Side-chain replacements in a minibinder against a PilT domain protein

The target is a PilT protein domain protein from Pseudomonadota.

Target sequence: MLIICDTHILLFWADCRERLTITAQQAVEHGLTDGKLACAAISFWEIALLFRKNRLVLPAQHTSASYMDDIVMSLELQILSITPAIAALAESGIIPHDDPGDRLIAATAIAHQAPLITADKKLHSIPGLRCIW

Starting binder sequence: SRLERRARAIIELFSRFVRYLRRKGLADEEQEEEMEEAAYRYALEFVERRAKRGGITEKSLKRFFVKLAELYGLDEEKVESLFDEFMEEVRR

Backbone model:
Amino acid sequence: MLIICDTHILLFWADCRERLTITAQQAVEHGLTDGKLACAAISFWEIALLFRKNRLVLPAQHTSASYMDDIVMSLELQILSITPAIAALAESGIIPHDDPGDRLIAATAIAHQAPLITADKKLHSIPGLRCIW
Amino acid sequence: SRLERRARAIIELFSRFVRYLRRKGLADEEQEEEMEEAAYRYALEFVERRAKRGGITEKSLKRFFVKLAELYGLDEEKVESLFDEFMEEVRR
Repeated sequence: MLIICDTHILLFWADCRERLTITAQQAVEHGLTDGKLACAAISFWEIALLFRKNRLVLPAQHTSASYMDDIVMSLELQILSITPAIAALAESGIIPHDDPGDRLIAATAIAHQAPLITADKKLHSIPGLRCIW
Repeated sequence: SRLERRARAIIELFSRFVRYLRRKGLADEEQEEEMEEAAYRYALEFVERRAKRGGITEKSLKRFFVKLAELYGLDEEKVESLFDEFMEEVRR
């Protein structure tokens, strides 16, 4: 069973593990041990956008891509595609979230029947989505 | 150190695997160079991570090799299949 990390979980693990709850950290550790960690592909676009908008500062000697490659290798992430079904689900109205990236992430987790590690309380109330925090 | 020696052994085995992928037509020369460089970048961290988690198994090694290849655009299912074939050849 896959365990899906939202965009903030990837960033917290990379740079700010203290921002993870004990429950979230345990979920990441269990998924890492079994090789079951995943993320929605849109998360990398979101991270790149944060760098472009100066909401994050690249560490020395990194490009945006190399920073994200380190995350992928460190967590052994499976990267989950945006299929037509996932895109349609994200915009179906059953995921009432203002941010299209968060709708795609939630839809990815629903489609894969996988829990999502997220601090976003708006996502915790969505039927058919199990959230860990 | 012991972990560094294990990382070098993994890099060597991965280089042999990439050469196998080249013979099977799955990777080109540019991808080979990129994957080998990535192995140098990531192998020690992998060994260190696995040392904390019960060591390296064939399953965890397969995941690592497959992930390295995926970074440079190779298809996961084909790489997984060829890893199994490669390991059969190595054991002969």

Every structure and binding outcome here is a computed prediction, and none comes from an experiment.

Problem: What does p.Arg41Pro, in the binder's second helix, do to the starting design?

Solution: Predicted affinity is lower, so the start remains the running best. Binder Arg41 forms a salt bridge with target Asp70, whereas proline makes no lasting contact, and binder Arg53 also comes away from target Leu32. Losing the charge pair probably hurts, and proline may strain the helix as well.

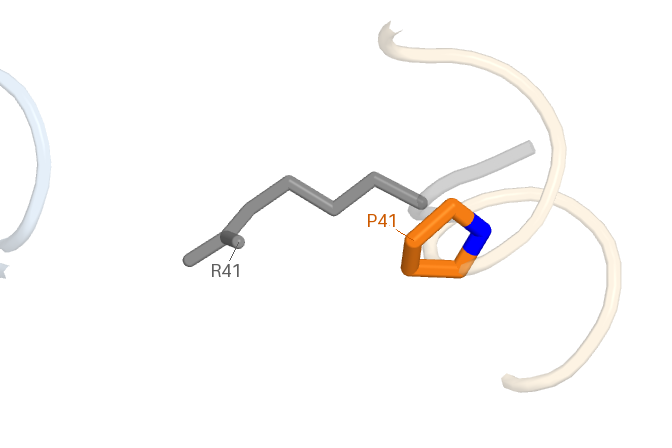
The p.Arg41Pro site, with the old binder laid onto the new pose and no target residue near enough to draw; close-ups show the old side chain in gray, the new in orange and target residues in blue. Throughout, dashed lines are the polar contacts of just the one model drawn; the text follows the consensus of the predictions, so the two can differ.

Problem: How does the binder fare with p.Leu71Asn, in its third helix?

Solution: This replacement is expected to reduce affinity greatly and is dropped. Binder Leu71 rests against target Asp69 and Met73, but with asparagine there is no reliable bound arrangement. A polar amide is probably a poor substitute for leucine beside the nonpolar methionine side chain.

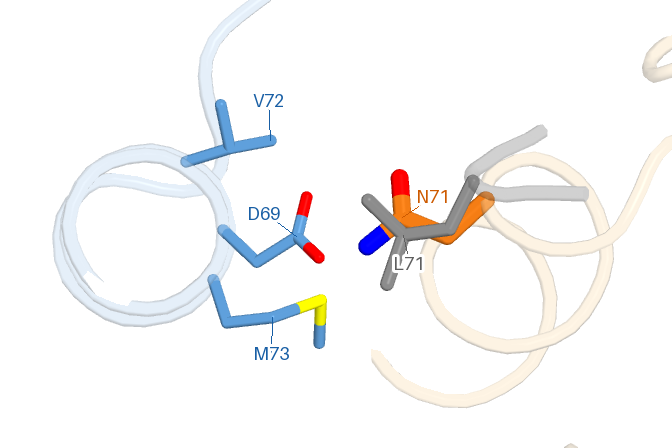
Binder replacement p.Leu71Asn with target Asp69, Val72 and Met73.

Problem: What follows from p.Arg50Ile + p.Arg53Glu, in the binder's second helix and the loop after it?

Solution: The pair has lower predicted affinity and is not kept. Binder Arg50 only grazes target Thr33, and isoleucine finds no regular partner. Binder Arg53 pairs with target Glu29 and leans on Leu32, while glutamate instead lies against target Thr33 and hydrogen-bonds to it.

Binder Arg63 and Lys67 gain contacts, but binder Arg49 loses its hydrogen bond to the target's Met73 backbone and its packing against Ser74 and Glu76. Reversing a charge near target Glu29 is a plausible cost, although this design cannot separate the replacements.

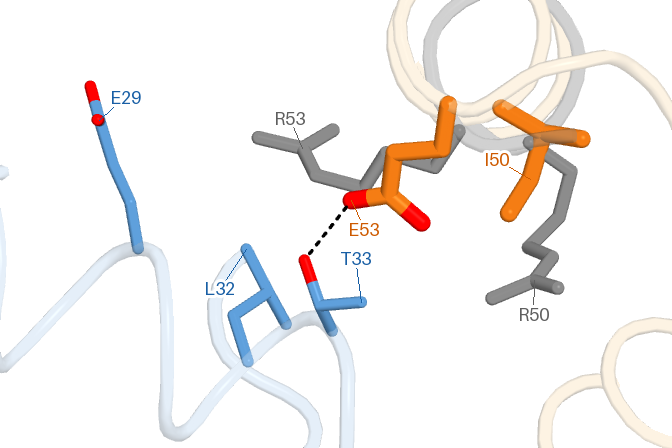
Binder replacements p.Arg50Ile + p.Arg53Glu with target Glu29, Leu32 and Thr33.

Problem: How does p.Glu45Leu + p.Leu68Glu, spanning the binder's second and third helices, compare with the start?

Solution: Predicted affinity is far lower, and the start stands. Beforehand, binder Glu45 brushes target Ser74 and binder Leu68 sits against target Met73. The new design cannot be placed on the target with any certainty. A carboxylate in the nonpolar surroundings of that methionine seems the likelier cause, but neither replacement is tested alone.

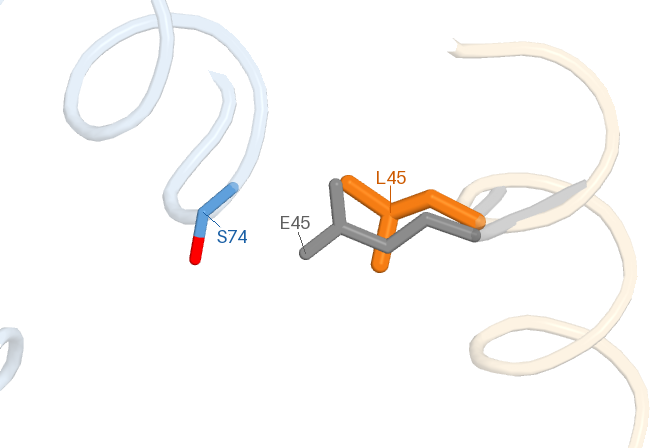
Binder replacement p.Glu45Leu with target Ser74, the variant laid onto the earlier design's pose.

Problem: What is the effect of p.Arg41Lys + p.Glu70Gln, also in the binder's second and third helices?

Solution: Together they are expected to enhance affinity, and this design becomes the running best. Binder Lys41 preserves the salt bridge with target Asp70. Binder position 70 has no persistent contact as either glutamate or glutamine, while binder Arg50 gains a hydrogen bond to the backbone of target Thr33. Removing a negative charge may suit this acidic stretch of the target, but the gain cannot be assigned to either replacement.

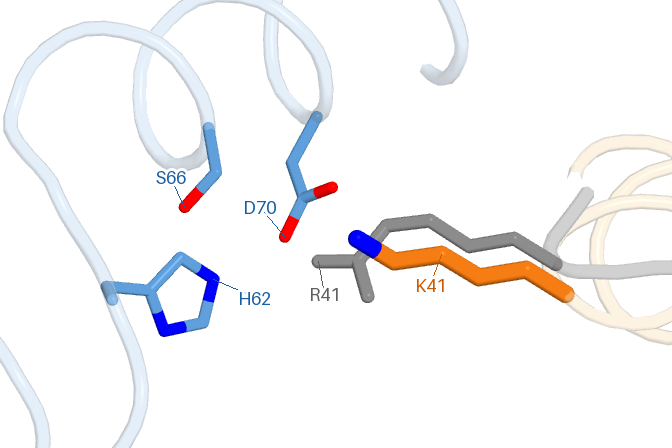
Binder replacement p.Arg41Lys with target His62, Ser66 and Asp70.

Problem: With Lys41 and Gln70 carried forward, what does p.Tyr42Lys do in the binder's second helix?

Solution: It gives much lower predicted affinity and is discarded. Binder Tyr42 hydrogen-bonds to target Asp70 and lies against both Asp70 and Met73. With lysine, the modelled complex is too uncertain to interpret. Lysine could in principle pair with the aspartate, so the result suggests that charge cannot stand in for a broad ring with a hydroxyl at its tip.

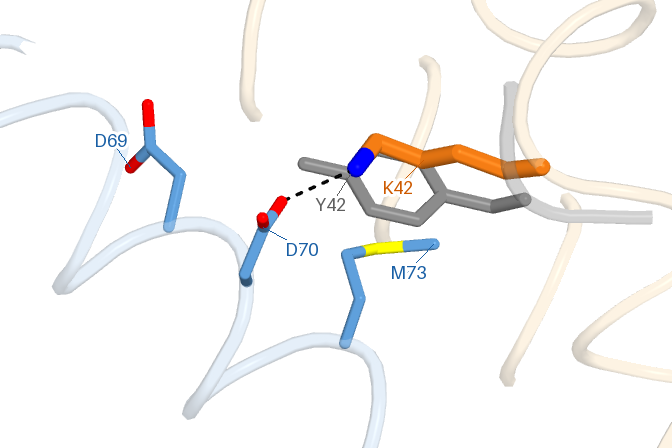
Binder replacement p.Tyr42Lys with target Asp69, Asp70 and Met73.

Problem: What happens when p.Leu71Asn is made in the binder that now carries Lys41 and Gln70?

Solution: Once again it is expected to reduce affinity sharply, and leucine stays. Binder Leu71 meets target Asp69 and Met73 here too, and asparagine again leaves the binding mode unresolved. The same result in both backgrounds supports a need for nonpolar contact at this position.

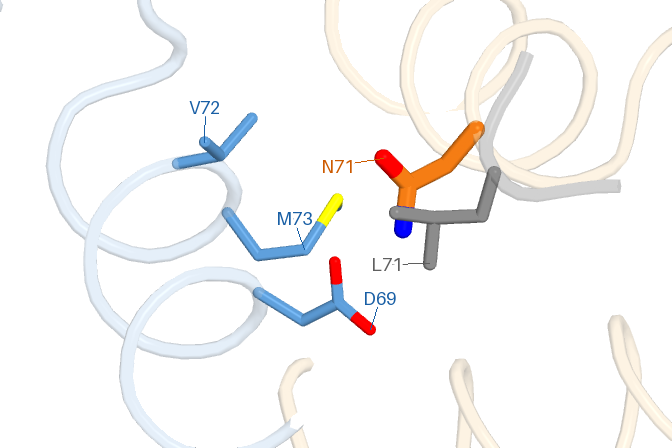
Binder replacement p.Leu71Asn beside target Asp69, Val72 and Met73.

Problem: How does the running best respond to p.Lys67Asp, in its third helix?

Solution: Predicted affinity is far lower, so the replacement is left behind. Binder Lys67 lies along target Val72 and Met73 and hydrogen-bonds to the backbone of target Leu77. The aspartate design yields no trustworthy placement. Aspartate lacks lysine's long carbon chain and would bring negative charge near target Glu76, and either feature could contribute.

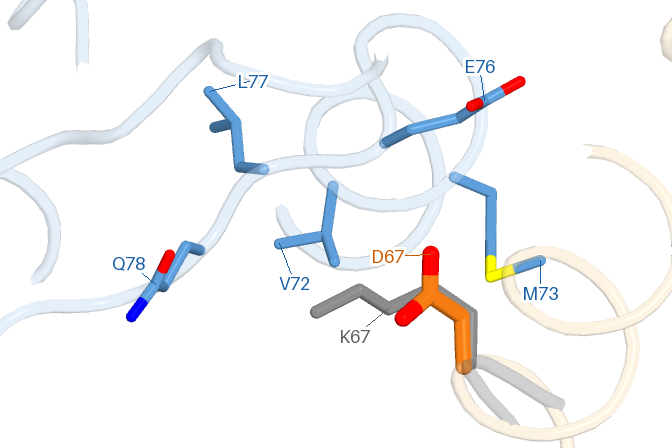
Binder replacement p.Lys67Asp with target Val72, Met73, Glu76, Leu77 and Gln78, the variant laid onto the earlier design's pose.

Problem: What comes of p.Glu36Asp + p.Glu45Ser, both in the binder's second helix?

Solution: The combination is expected to reduce affinity and is not adopted. Binder position 36 does not engage the target in either form. Binder Glu45 rests on target Ser74, a contact that serine does not maintain, and binder Arg49 stops packing against target Leu32 and Glu76. Position 45 is the more obvious suspect, although the paired change leaves that open.

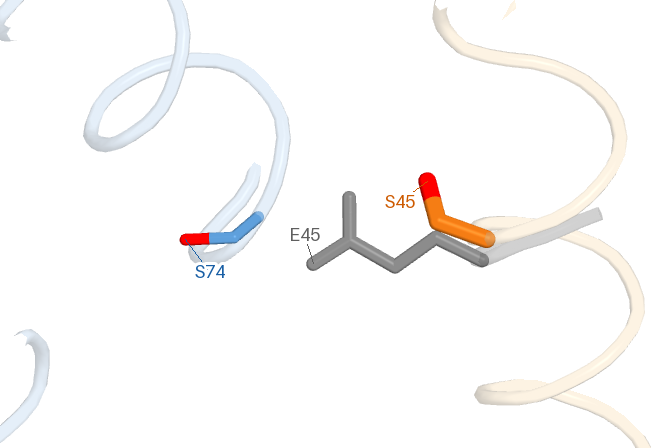
Binder replacement p.Glu45Ser with target Ser74.

Problem: Where does p.Leu68Phe, in the binder's third helix, leave the design?

Solution: Its predicted affinity is much lower, and the running best keeps leucine. Both side chains contact target Met73. Binder Arg50 even gains a hydrogen bond to the target's Leu32 backbone and a salt bridge with target Glu76, while binder Arg53 leaves target Thr33. These contacts do not explain so large a drop. The rigid ring may simply be too bulky for a space that leucine fits.

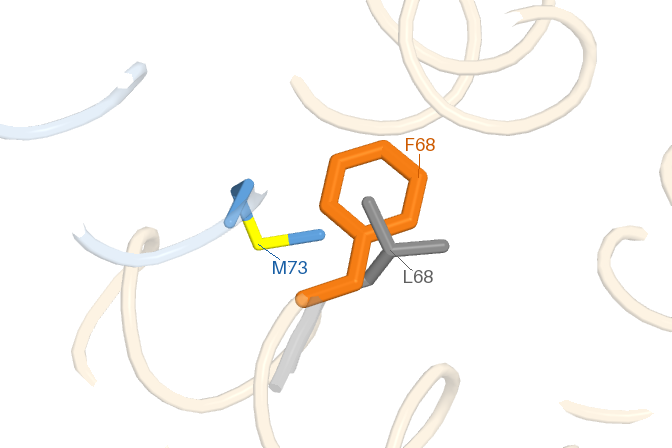
Binder replacement p.Leu68Phe with target Met73.

Problem: What does p.Glu76Leu do in the binder's fourth helix?

Solution: Predicted affinity is higher, and Leu76 joins Lys41 and Gln70 in the running best. Neither the old nor the new side chain has a settled target contact at this stage. Elsewhere, binder Arg50 gains a hydrogen bond to the backbone of target Leu32 and a salt bridge with the target's own Glu76. Those also appear with p.Leu68Phe, so they are not a sufficient explanation. Less negative charge facing an acidic target may help.

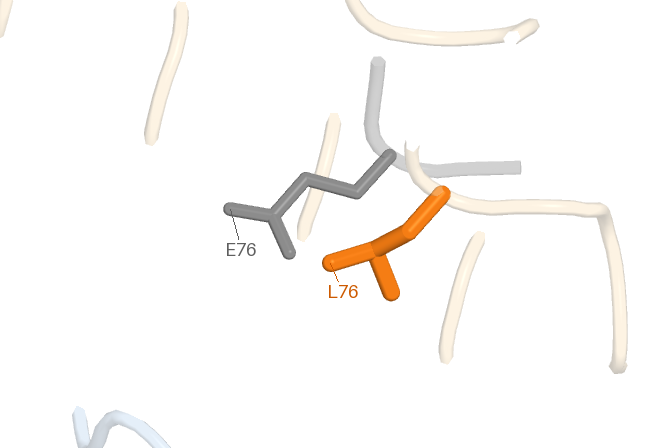
Binder replacement p.Glu76Leu, with no target residue near enough to draw.

Problem: How does p.Glu45Ala, in the binder's second helix, affect this running best?

Solution: Alanine is expected to reduce affinity, so glutamate is retained. The light touch of binder Glu45 on target Ser74 disappears. Binder Arg49 no longer packs against target Glu76, and binder Arg50 loses its links to target Leu32 and Glu76. Since the serine-containing design also disturbs binder Arg49, Glu45 may help position that arginine, which sits one helical turn away.

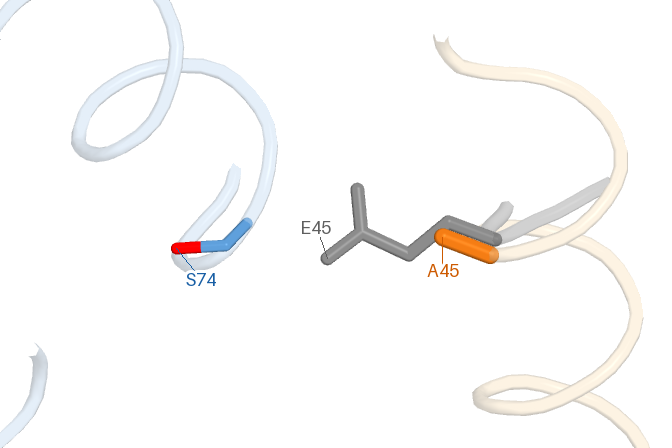
Binder replacement p.Glu45Ala with target Ser74.

Problem: What is the outcome of p.Tyr42Asn + p.Arg63Leu, in the binder's second and third helices?

Solution: This design has far lower predicted affinity and is set aside. It removes binder Tyr42, which engages target Asp70 and Met73, along with binder Arg63, which lies against target Gly35 and pairs with target Glu76. No dependable complex emerges. Loss of the ring would fit the result for p.Tyr42Lys, but the arginine's share is unknown.

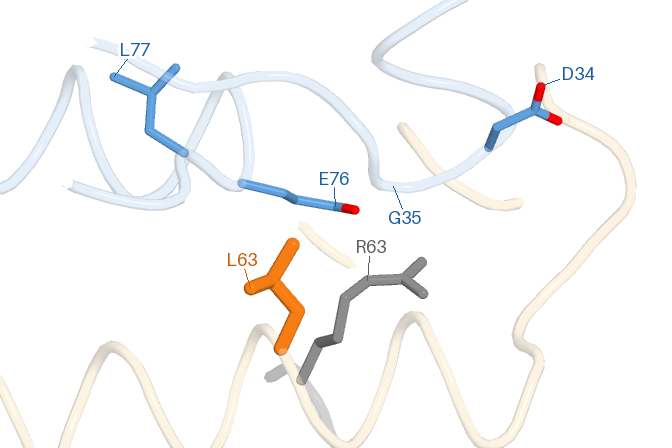
Binder replacement p.Arg63Leu with target Asp34, Gly35, Glu76 and Leu77.

Problem: How does the design fare with p.Leu26Val, in a binder loop?

Solution: Predicted affinity is essentially unchanged, and the running best stays as it is. Neither leucine nor valine holds a contact with the target, so exchanging these nonpolar side chains probably leaves the interface undisturbed.

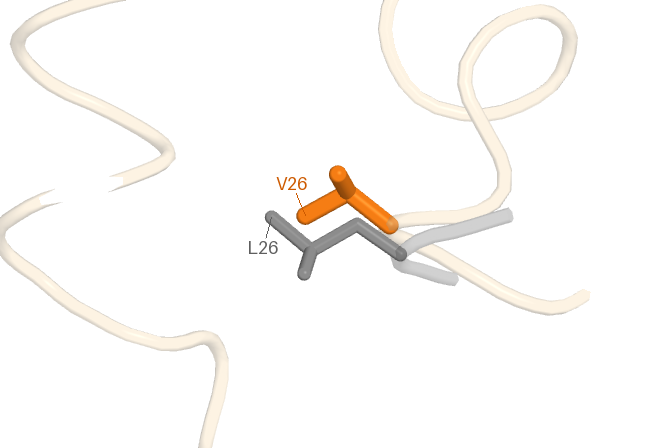
Binder replacement p.Leu26Val, with no target residue close enough to show.

Problem: What does p.Lys67Ala do in the binder's third helix?

Solution: It is expected to leave affinity about the same and is not carried forward. Binder Ala67 gives up lysine's contact with target Val72 and its hydrogen bond to target Leu77, but keeps touching target Met73 and adds target Glu76.

Nearby, binder Phe46 now meets target Glu76, and binder Gln70 hydrogen-bonds to the target backbone at Leu77 and Ile79. Binder Arg63 loses its salt bridge with target Glu76. Gains and losses appear to cancel, which suggests that position 67 does not need a positive charge.

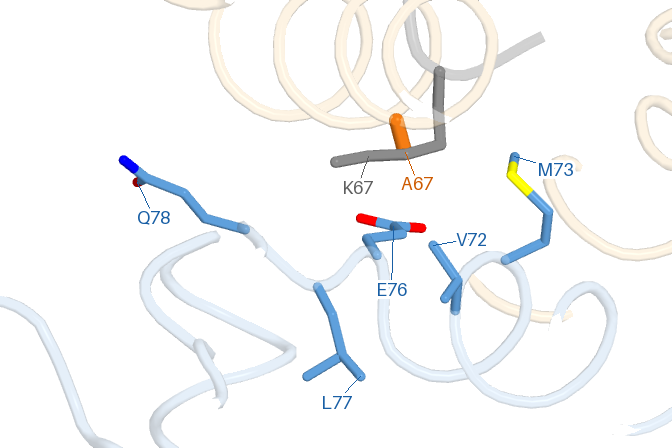
Binder replacement p.Lys67Ala with target Val72, Met73, Glu76, Leu77 and Gln78.

Problem: What does p.Lys67Val do at the same binder position?

Solution: Valine is expected to enhance affinity, and it enters the running best. Like alanine, it gives up lysine's contact with target Val72 and the backbone hydrogen bond, but it nestles against target Leu77 as well as Met73 and Glu76. Binder Phe46 again reaches target Glu76. Binder Arg63 trades its salt bridge for hydrogen bonds to the target backbone at Gly35 and Leu37, and binder Arg53 leaves target Thr33.

A compact nonpolar group seems to suit this spot. Valine offers more packing surface than alanine, without the length of lysine or the negative charge of aspartate.

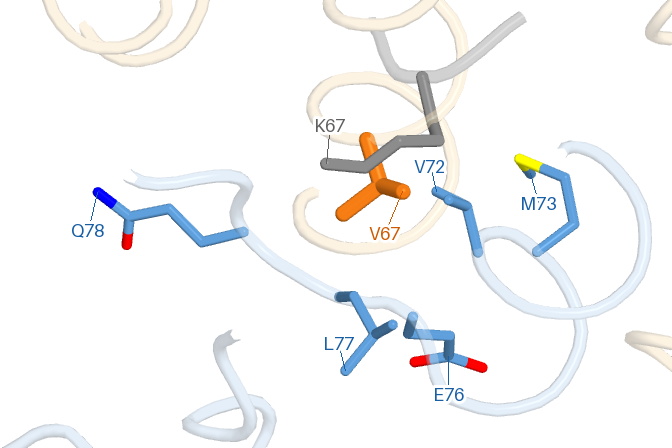
Binder replacement p.Lys67Val with target Val72, Met73, Glu76, Leu77 and Gln78.

Problem: With Val67 in place, what follows from p.Arg23Glu in the binder's first helix?

Solution: Predicted affinity holds about level, and arginine is kept. Neither side chain at binder position 23 has a regular partner on the target. Binder Val67 loses contact with target Met73, without an evident cost.

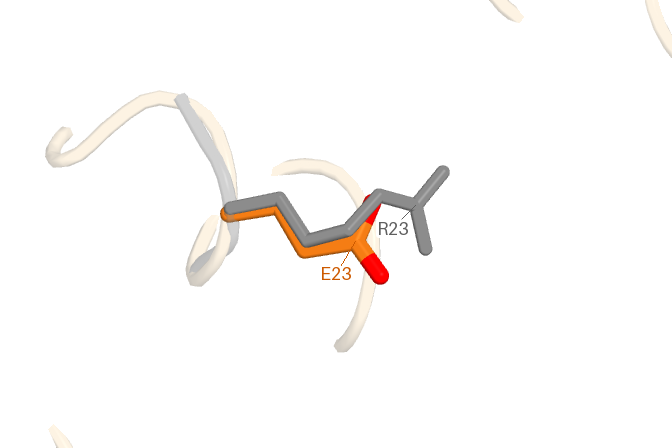
Binder replacement p.Arg23Glu, with no target residue near enough to draw.

Problem: How does p.Ile56Val, in the loop before the binder's third helix, compare with the running best?

Solution: There is little difference in predicted affinity, and the replacement is not taken up. Binder position 56 makes no sustained target contact in either form, and shortening it by one carbon appears to be tolerated.

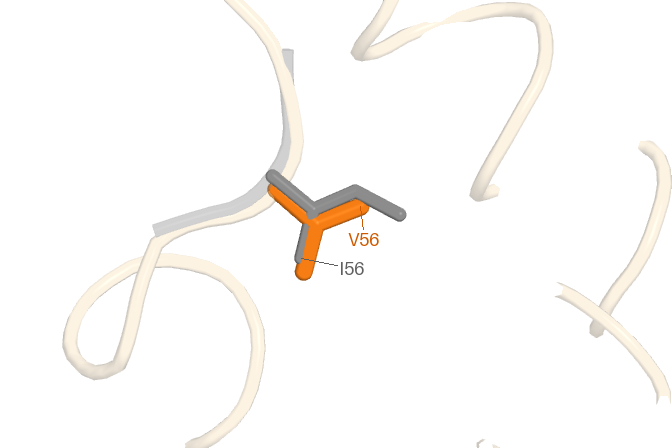
Binder replacement p.Ile56Val, with no target residue close enough to show.

The best design overall is p.Arg41Lys + p.Lys67Val + p.Glu70Gln + p.Glu76Leu. Its predicted affinity is far higher than that of the start, and its interface is modelled with confidence.

Final binder sequence: SRLERRARAIIELFSRFVRYLRRKGLADEEQEEEMEEAAYKYALEFVERRAKRGGITEKSLKRFFVVLAQLYGLDLEKVESLFDEFMEEVRR

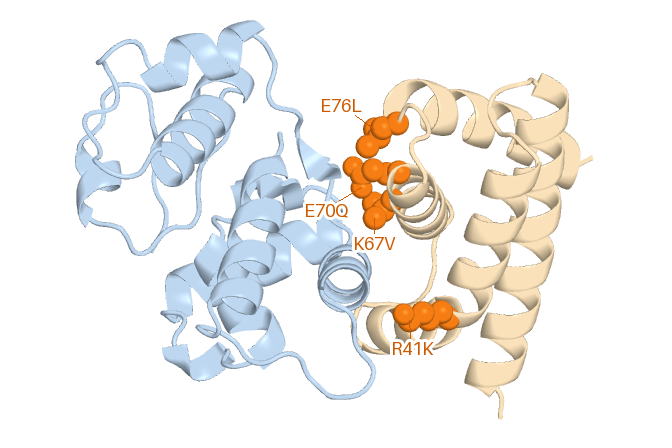
The whole final complex, with the target in pale blue, the binder in pale orange and the side chains that differ from the start as orange spheres.

Above all, the predictions favor a close, largely nonpolar fit around target Met73, supplied by binder Tyr42, Phe64, Val67, Leu68 and Leu71. Among the side chains tried, they prefer leucine at 68 and 71, compact valine at 67, and tyrosine at 42, which also hydrogen-bonds to target Asp70. Binder Phe64 is never varied, so its role rests on its contact alone.

Around that center, they favor positive groups facing the target's acids: binder Lys41 with target Asp70, binder Arg49 with target Glu76, and binder Arg53 with target Glu29. Long polar side chains also hydrogen-bond to the target backbone, with binder Arg50 reaching Thr33, binder Arg63 reaching Gly35, Leu37 and Glu76, and binder Gln70 reaching Leu77 and Ile79. In the final complex, binder Phe46 adds packing against target Glu76, and binder Leu76 against target Gln78.

On the binder, the predictions favor uncharged residues at 76 and possibly 70, but keeping glutamate at 45. They weigh against proline at 41, lysine at 42, aspartate at 67, phenylalanine at 68 and asparagine at 71. Glutamate at 53 or 68 also looks unfavorable, though that evidence comes only from paired replacements.